# Fitting an antibody to the FKBP-type domain of trigger factor

The target is the FKBP-type prolyl isomerase domain of trigger factor from *Verminephrobacter eiseniae*. The site consists mostly of loops and strands, mixing aromatic side chains and prolines with polar groups.

Target sequence: GDGVTVDFEGKIDGEPFANGKAENFRFVIGEGPMPKEFEDAVRGMKSGESKTFPLAFPTQYHGQEVAGKTADFLVTVKKIESAHLP

Starting antibody Fv: VH: QVQLQQSGPRLVRPSQTLSLTCAISGDSISNTKLSWSWIRQSPSRGLEWLGRTYYDSKWGNDYAVSVKSRITVNPDTSRNQFTLQLNSVTPEDTALYYCARAGYDDDGLSGSPFHYWGQGTLVTVSS VL: QSALTQPASVSGSPGQSITISCTGTSSDGVSYDDVNWYQQHPDKAPKVLLYEVSKRPSGVSSRFSGSKSGNTASLTISGLQAEDQADYHCSSYAGLTSIVFGGGTKLTVL

Backbone model:
Amino acid sequence: GDGVTVDFEGKIDGEPFANGKAENFRFVIGEGPMPKEFEDAVRGMKSGESKTFPLAFPTQYHGQEVAGKTADFLVTVKKIESAHLP
Amino acid sequence: QVQLQQSGPRLVRPSQTLSLTCAISGDSISNTKLSWSWIRQSPSRGLEWLGRTYYDSKWGNDYAVSVKSRITVNPDTSRNQFTLQLNSVTPEDTALYYCARAGYDDDGLSGSPFHYWGQGTLVTVSS
Amino acid sequence: QSALTQPASVSGSPGQSITISCTGTSSDGVSYDDVNWYQQHPDKAPKVLLYEVSKRPSGVSSRFSGSKSGNTASLTISGLQAEDQADYHCSSYAGLTSIVFGGGTKLTVL
Repeated sequence: GDGVTVDFEGKIDGEPFANGKAENFRFVIGEGPMPKEFEDAVRGMKSGESKTFPLAFPTQYHGQEVAGKTADFLVTVKKIESAHLP
Repeated sequence: QVQLQQSGPRLVRPSQTLSLTCAISGDSISNTKLSWSWIRQSPSRGLEWLGRTYYDSKWGNDYAVSVKSRITVNPDTSRNQFTLQLNSVTPEDTALYYCARAGYDDDGLSGSPFHYWGQGTLVTVSS
Repeated sequence: QSALTQPASVSGSPGQSITISCTGTSSDGVSYDDVNWYQQHPDKAPKVLLYEVSKRPSGVSSRFSGSKSGNTASLTISGLQAEDQADYHCSSYAGLTSIVFGGGTKLTVL
């Protein structure tokens, strides 16, 4: 799929948590390393656009302070790169 | 005591599917605080996490970008085991394959690292 | 894909201290607060040495210590012993769902 470069920050009850923030993080939609819910939120966004969405962490998640909880993520799309050439 | 026992073929032909099984004793594959991963090791790429399965109200998966188009990791709750299927293999998939458990355990140890590993299975992809 | 770079090899003499680095980049999405270290002897599975940068599981010698600064995590082995000769791997989390390993470091005890 398409490559996207994003900034994101997650908060639980208005408070940031460890490792819930990244800047200029690049990933390919449909390939990970982001959860499907994150990819679905980014789908259709344009460069420069921001969106807030909830993300529930599974109980096995490695960050114990957030495992089993729901965070609000603010994501900003910085760049979109097409995987296909004309 | 947690133990992970691997099984599966050691030789796979190019373009075929690599399939391995990891049997779990001492834990339940459905434990919601744990996840079950496959990791491989080769001289050229070192250790490489491939993917995992886990249960949290339903079965979930996460896969590494490099193999996501070819990999499936499936639980088998009746046998308390999980499998790796890696499709369309090439000689670059030749590696020592491990299963491993991560997650929070009952002893209060941080569960995020891989504390338990299977014995390893060297898989050669060759004609 | 690996964003973590380790030296390919390091060496030291018994009794010395050595440090192994694990370095990423500023935009790699890697969690530098959750770096784990594994020790791997020949023909054995990796064994957890440190987690969350500097925490030691029960049974791991206090000769092993960890630290981080910026995009670099470090494993220090003090009082080097022959049995420390092994491969050492750093690992952490990238994005929200991925796990990455460094390329590995072979430690030779001379």

All structures and binding effects here are computed, not measured. Numbering runs sequentially along each chain, and antibody residues are marked heavy or light. Each variant is compared with the incumbent, the best design so far.

## 1. Heavy T32S and heavy K33S

In CDR-H1, heavy T32 hydrogen-bonds through its backbone to target T59 and Q60, while heavy K33 grazes both. Is changing the pair to serine a predicted gain or loss for binding?

Seemingly neither, and the starting design remains the incumbent. The backbone bonds survive, and heavy Y104 adds contact with target Q60 and A67. Bonds made by the main chain probably depend little on these side chains.

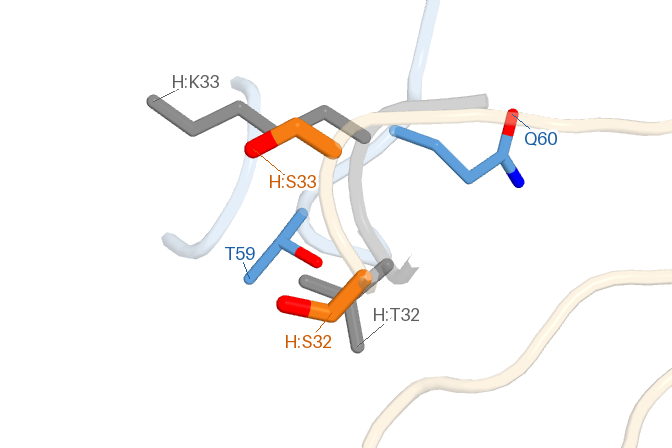
Heavy T32S and K33S beside target T59 and Q60, with old side chains gray, new ones orange and target residues blue. Here and below, any dashes link polar atoms that lie close in one sampled model; some don't hold up in repeat predictions, and the text doesn't count them.

## 2. Light S98F

Light S98, in CDR-L3, only brushes target P33. Would phenylalanine here loosen the modelled grip?

No, it stays about the same, and the mutation is set aside. The ring rests against target G32 and P33, but this extra contact brings no evident benefit.

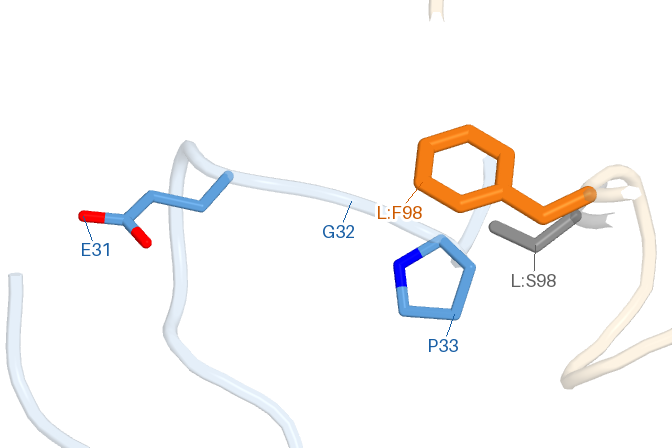
Light S98F beside target E31, G32 and P33.

## 3. Heavy D56L

Heavy D56, in CDR-H2, lies against target P58 and hydrogen-bonds to the backbone of target T59. True or false: the leucine variant is predicted to bind less tightly than the incumbent?

True, so aspartate stays. The variant cannot be placed reliably on the target, leaving its contacts unknown. A leucine side chain cannot form hydrogen bonds, which may be a handicap beside this loop.

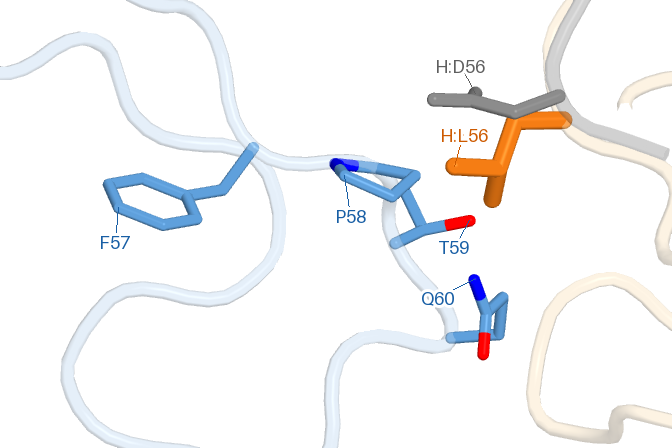
Heavy D56L, laid onto the earlier design's pose, beside target P58, T59 and Q60.

## 4. Heavy L34I and heavy L109F

Heavy L34 in CDR-H1 scarcely reaches target Q60, and heavy L109 in CDR-H3 has no lasting target contact. Do isoleucine and phenylalanine, respectively, favour or disfavour predicted binding?

Neither, it seems, and the incumbent stands. Neither new side chain engages the target any further, which probably explains the indifference.

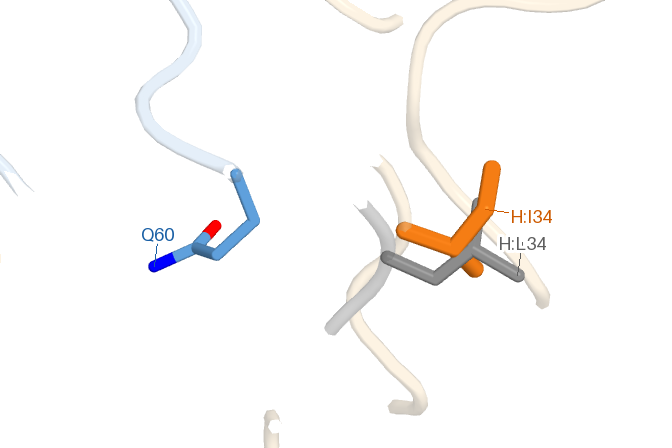
Heavy L34I beside target Q60.

## 5. Heavy D56S and heavy H115R

Heavy D56 touches target P58 and bonds to the target T59 backbone, whereas heavy H115 in CDR-H3 has no steady partner on the target. Are serine at the first and arginine at the second a gain or a loss?

A predicted gain, and this variant becomes the incumbent. Serine keeps both contacts and adds a hydrogen bond to the side chain of target T59, while heavy Y104 meets target Q60. The arginine makes no stable contact. The added bond may help, as may the shift in charge, but the two mutations cannot be judged separately.

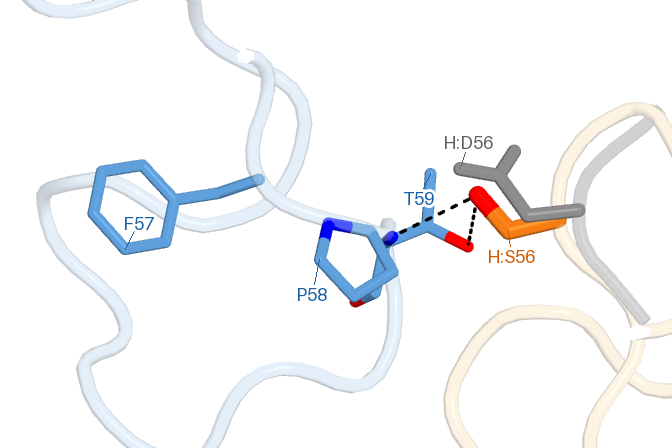
Heavy D56S beside target F57, P58 and T59.

## 6. Heavy Y54D and light A94F

Heavy Y54 in CDR-H2 leans on target P58 and Q60, and light A94 in CDR-L3 just reaches target P33. With aspartate and phenylalanine in their places, would the antibody lose grip?

No, its predicted grip tightens, and both mutations carry forward. Heavy D54 touches and hydrogen-bonds to target Q60, and light F94 settles against target F25 and P33, although heavy S56 loses its bond to the target T59 side chain. A polar partner for glutamine and a ring for a nonpolar patch are both plausible contributors.

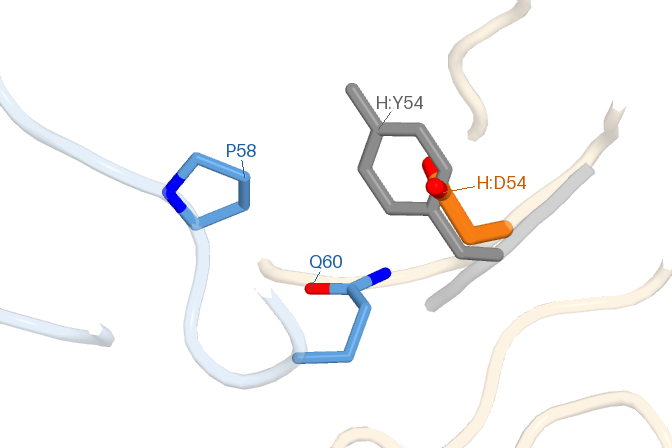
Heavy Y54D beside target P58 and Q60.

## 7. Heavy S112Q

In the incumbent, heavy S112 of CDR-H3 makes only glancing contact with target H62. Is it true that glutamine here weakens computed binding?

No, it is roughly equal, and serine stays. The longer side chain lies against target H62, and heavy K68 gains contact with target G30, but neither addition appears to matter much.

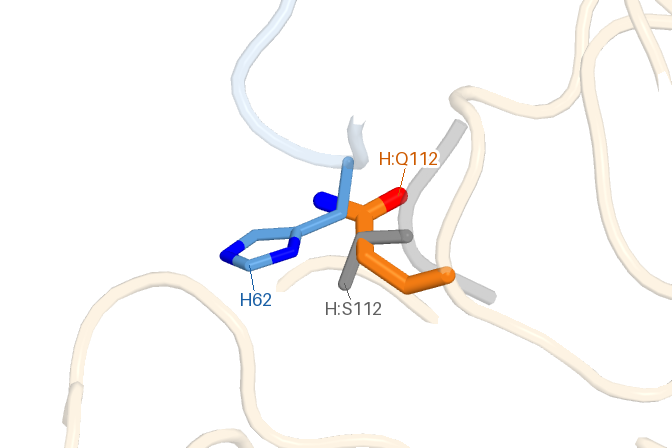
Heavy S112Q beside target H62.

## 8. Heavy S56D

Heavy S56 now only rests against target P58. Does returning to aspartate favour binding or disfavour it?

It strongly favours predicted binding, giving a new incumbent. Aspartate contacts target P58 and T59 and bonds to the latter's backbone. Elsewhere, heavy S112 and light G29 bond to the backbones of target H62 and E23, respectively, and light D33 meets target A18.

Aspartate may seat the whole antibody better. Since the opposite mutation was part of a gain in variant 5, either the preference depends on the surrounding residues or heavy H115R supplied that earlier benefit.

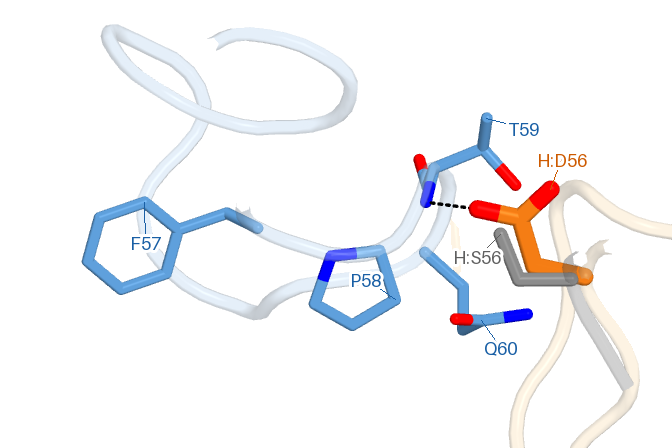
Heavy S56D beside target P58, T59 and Q60.

## 9. Heavy D54L

Heavy D54 sits against target Q60. Is leucine, similar in size but nonpolar, a gain or a loss?

A large predicted loss, so aspartate remains. Leucine touches target P58 and Q60, and the light chain picks up contacts with target N19 and P33. However, the recent bonds to target H62 and E23 disappear, as does the contact between light V30 and target F25. A polar, acidic residue here seems to support the wider fit.

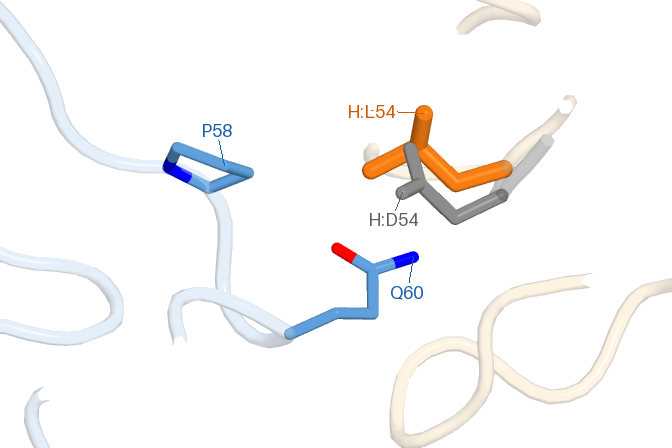
Heavy D54L beside target P58 and Q60.

## 10. Heavy T32Q and heavy S110E

The backbone of heavy T32 bonds to target T59 and Q60, and heavy S110 in CDR-H3 touches target Q64. Would glutamine and glutamate, respectively, cost the antibody grip?

No, the modelled grip hardly changes, and neither is kept. Heavy Q32 preserves the backbone bonds, again suggesting a tolerant position. Heavy E110 has no steady contact and heavy S112 loses its bond to target H62, so that bond alone is probably not decisive.

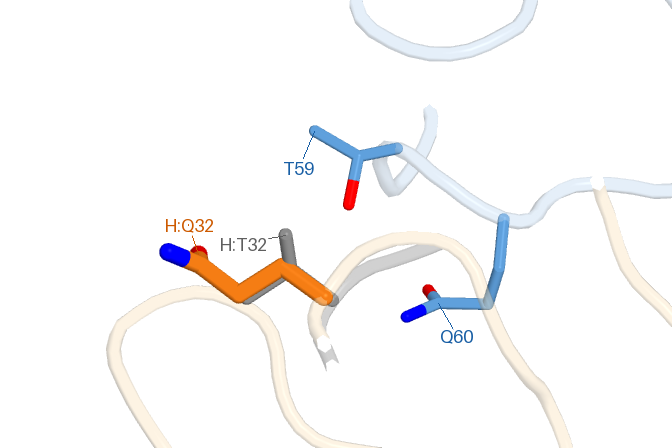
Heavy T32Q beside target T59 and Q60.

## 11. Heavy D54E

Glutamate lengthens heavy D54, which contacts target Q60, by one carbon. True or false: this variant is expected to bind less tightly?

False; predicted binding is about equal, and the incumbent holds. Glutamate keeps the contact with target Q60. Set beside leucine's result, this suggests that acidic or polar character matters more than exact length.

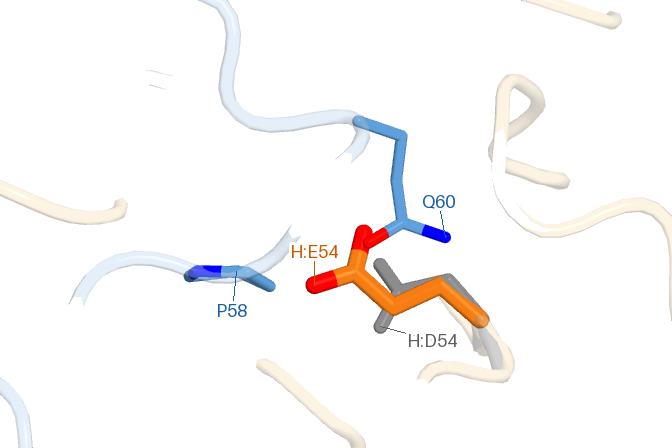
Heavy D54E beside target P58 and Q60.

## 12. Heavy Y104D and light E52L

Heavy Y104 in CDR-H3 nestles among target Q60, Y61, Q64 and A67, bonding to the backbones of target Y61 and Q64. Light E52 in CDR-L2 skims target Q64. Do aspartate and leucine in their places favour binding or disfavour it?

They sharply disfavour predicted binding and are dropped. Heavy D104 manages only a hydrogen bond to target Q64, and light L52 has no lasting contact. Heavy D54 and D56 gain bonds, but heavy T32 and Y55 lose theirs to target Q60, as does heavy S112 to target H62. Removing the ring probably leaves this target loop poorly supported, though the light mutation may contribute.

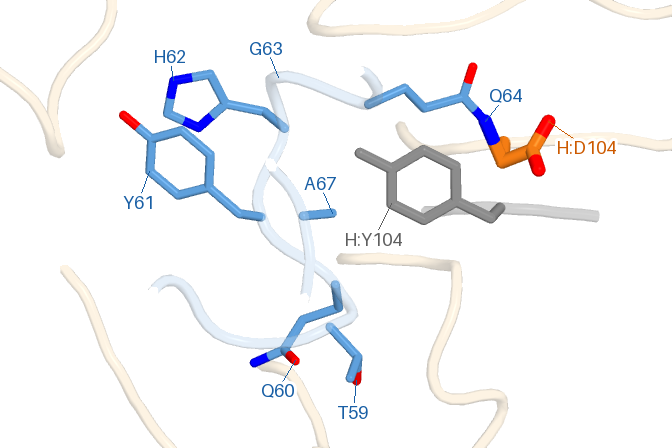
Heavy Y104D beside target Q60, Y61, Q64 and A67.

## 13. Light Y32D and light F94T

Light Y32 in CDR-L1 grazes target N19, while light F94 lies against target F25 and P33. Is replacing these rings with aspartate and threonine a gain or a loss?

A large loss in computed binding, so both rings stay. Light D32 touches and bonds to target N19, but light T94 reaches only target P33. Heavy-chain bonds to target Q60 and H62 also lapse, although heavy D54 gains one to the former. Losing aromatic contact with target F25 is a plausible cause that this pair cannot isolate.

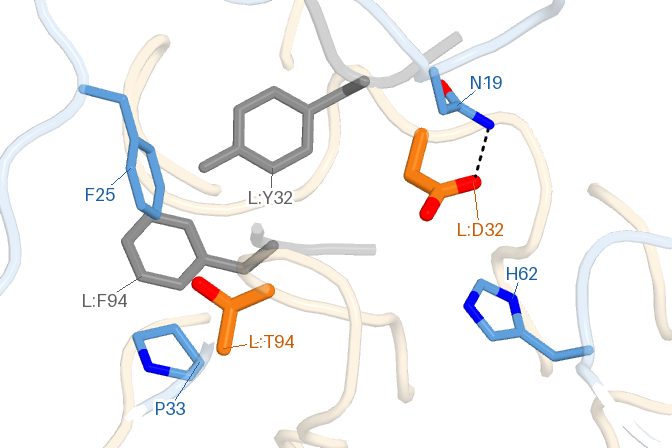
Light F94T and Y32D beside target N19, F25 and P33.

## 14. Light Y32W and light L96N

Light Y32 has only its faint contact with target N19. Light L96 in CDR-L3 tucks against target M34, P35 and F73, and its backbone bonds to target P33 and Y61. Would tryptophan and asparagine, respectively, loosen the grip?

Yes, the predicted grip loosens greatly, and the incumbent stays. No dependable pose emerges, so contacts cannot explain the result. Polar asparagine would be expected to suit that greasy patch poorly, but bulky tryptophan could also interfere.

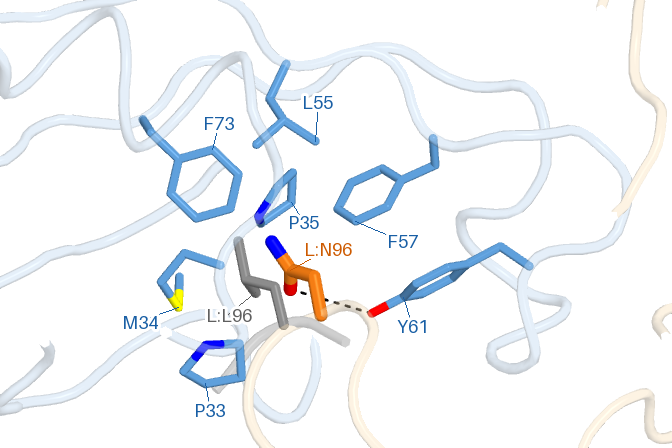
Light L96N beside target M34, P35, Y61 and F73.

## 15. Heavy T32S and light T97F

Heavy T32 bonds through its backbone to target T59 and Q60. Light T97 in CDR-L3 touches target P33 and P35, with both its main chain and its hydroxyl bonded to the target P33 backbone. Is it true that serine and phenylalanine here weaken predicted binding?

True, by a wide margin, and neither is kept. Light F97 contacts target P35, F57, P58 and Y61, but it and light L96 lose their bonds to target P33. Heavy framework contacts form nearby, while heavy S32 and S112 lack the bonds to target Q60 and H62. Heavy T32S was tolerated in variant 1, so the likelier explanation is that the large ring displaces CDR-L3.

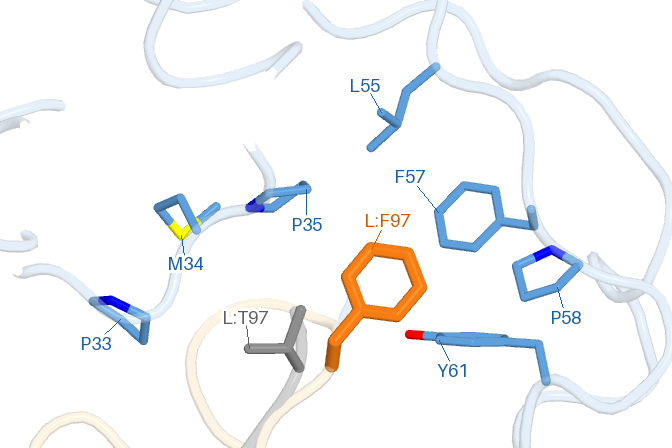
Light T97F beside target P33, P35, F57 and Y61.

## 16. Heavy D56H and light Y32T

Heavy D56 contacts target P58 and T59 and bonds to the latter's backbone, while light Y32 brushes target N19. Do histidine and threonine, respectively, favour binding or disfavour it?

They strongly disfavour modelled binding, leaving the incumbent in place. Heavy H56 merely touches target T59, light T32 has no steady contact, and heavy-chain bonds to target Q60 and H62 vanish. Histidine may fit this loop poorly, although every variant altering light Y32 has also fared badly, always alongside another mutation.

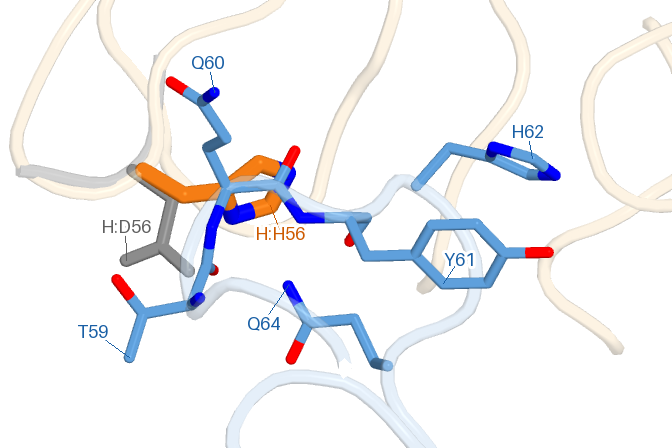
Heavy D56H, with the old binder laid onto the new pose, beside target T59, Q60 and Y61.

## 17. Heavy D56S and light T97V

The side chains of heavy D56 and light T97 bond to the backbones of target T59 and P33, respectively. Are serine and valine in their places a gain or a loss?

A large predicted loss, and both are discarded. Heavy S56 only skims target P58 and Q60, and heavy S112 loses its bond to target H62. Light V97 keeps its main-chain bond and touches target P33, M34 and P35, but lacks threonine's hydroxyl. Variant 8 suggests that serine alone could explain the drop, so valine's cost is uncertain.

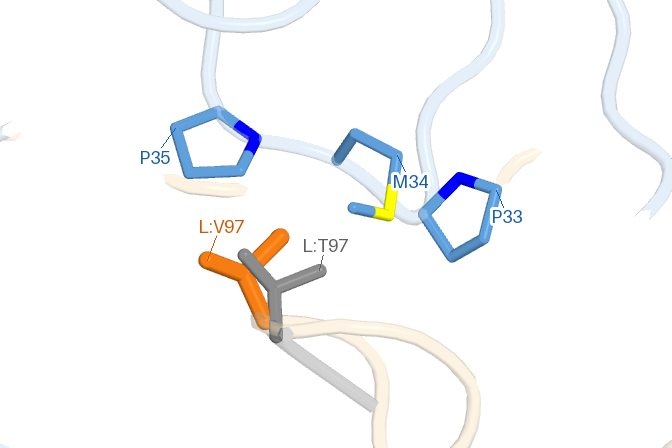
Light T97V beside target P33, M34 and P35.

## Which design comes out best?

Variant 8 does, with a confidently modelled interface and far better predicted binding than the start. It carries heavy Y54D, heavy H115R and light A94F, with heavy position 56 back at aspartate.

Final sequence: VH: QVQLQQSGPRLVRPSQTLSLTCAISGDSISNTKLSWSWIRQSPSRGLEWLGRTDYDSKWGNDYAVSVKSRITVNPDTSRNQFTLQLNSVTPEDTALYYCARAGYDDDGLSGSPFRYWGQGTLVTVSS VL: QSALTQPASVSGSPGQSITISCTGTSSDGVSYDDVNWYQQHPDKAPKVLLYEVSKRPSGVSSRFSGSKSGNTASLTISGLQAEDQADYHCSSYFGLTSIVFGGGTKLTVL

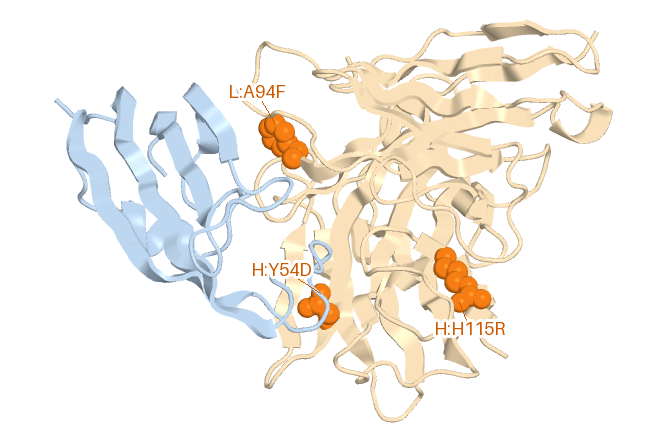
The final complex, with the target pale blue, the antibody pale orange and side chains that differ from the start as orange spheres.

## What does this target want from a binder?

Along the target loop from P58 to Q64, the predictions favour an acidic residue at heavy 54, aspartate at heavy 56 in this setting, and tyrosine at heavy 104, which offers both a broad surface and hydrogen bonds.

Around target F25, P33, M34, P35 and F73, they favour an aromatic ring at light 94, nonpolar leucine at light 96 and compact threonine at light 97. These three preferences, like that at heavy 104, are inferred from paired mutations and are less certain.

The predictions argue against leucine at heavy 54 or 56 and, more tentatively, against histidine at heavy 56, a bulky ring at light 97, or small polar replacements at heavy 104, light 94 and light 96. Heavy 32, which works through its backbone, appears more forgiving, while extra contact at light 98 or heavy 112 brings no clear predicted gain.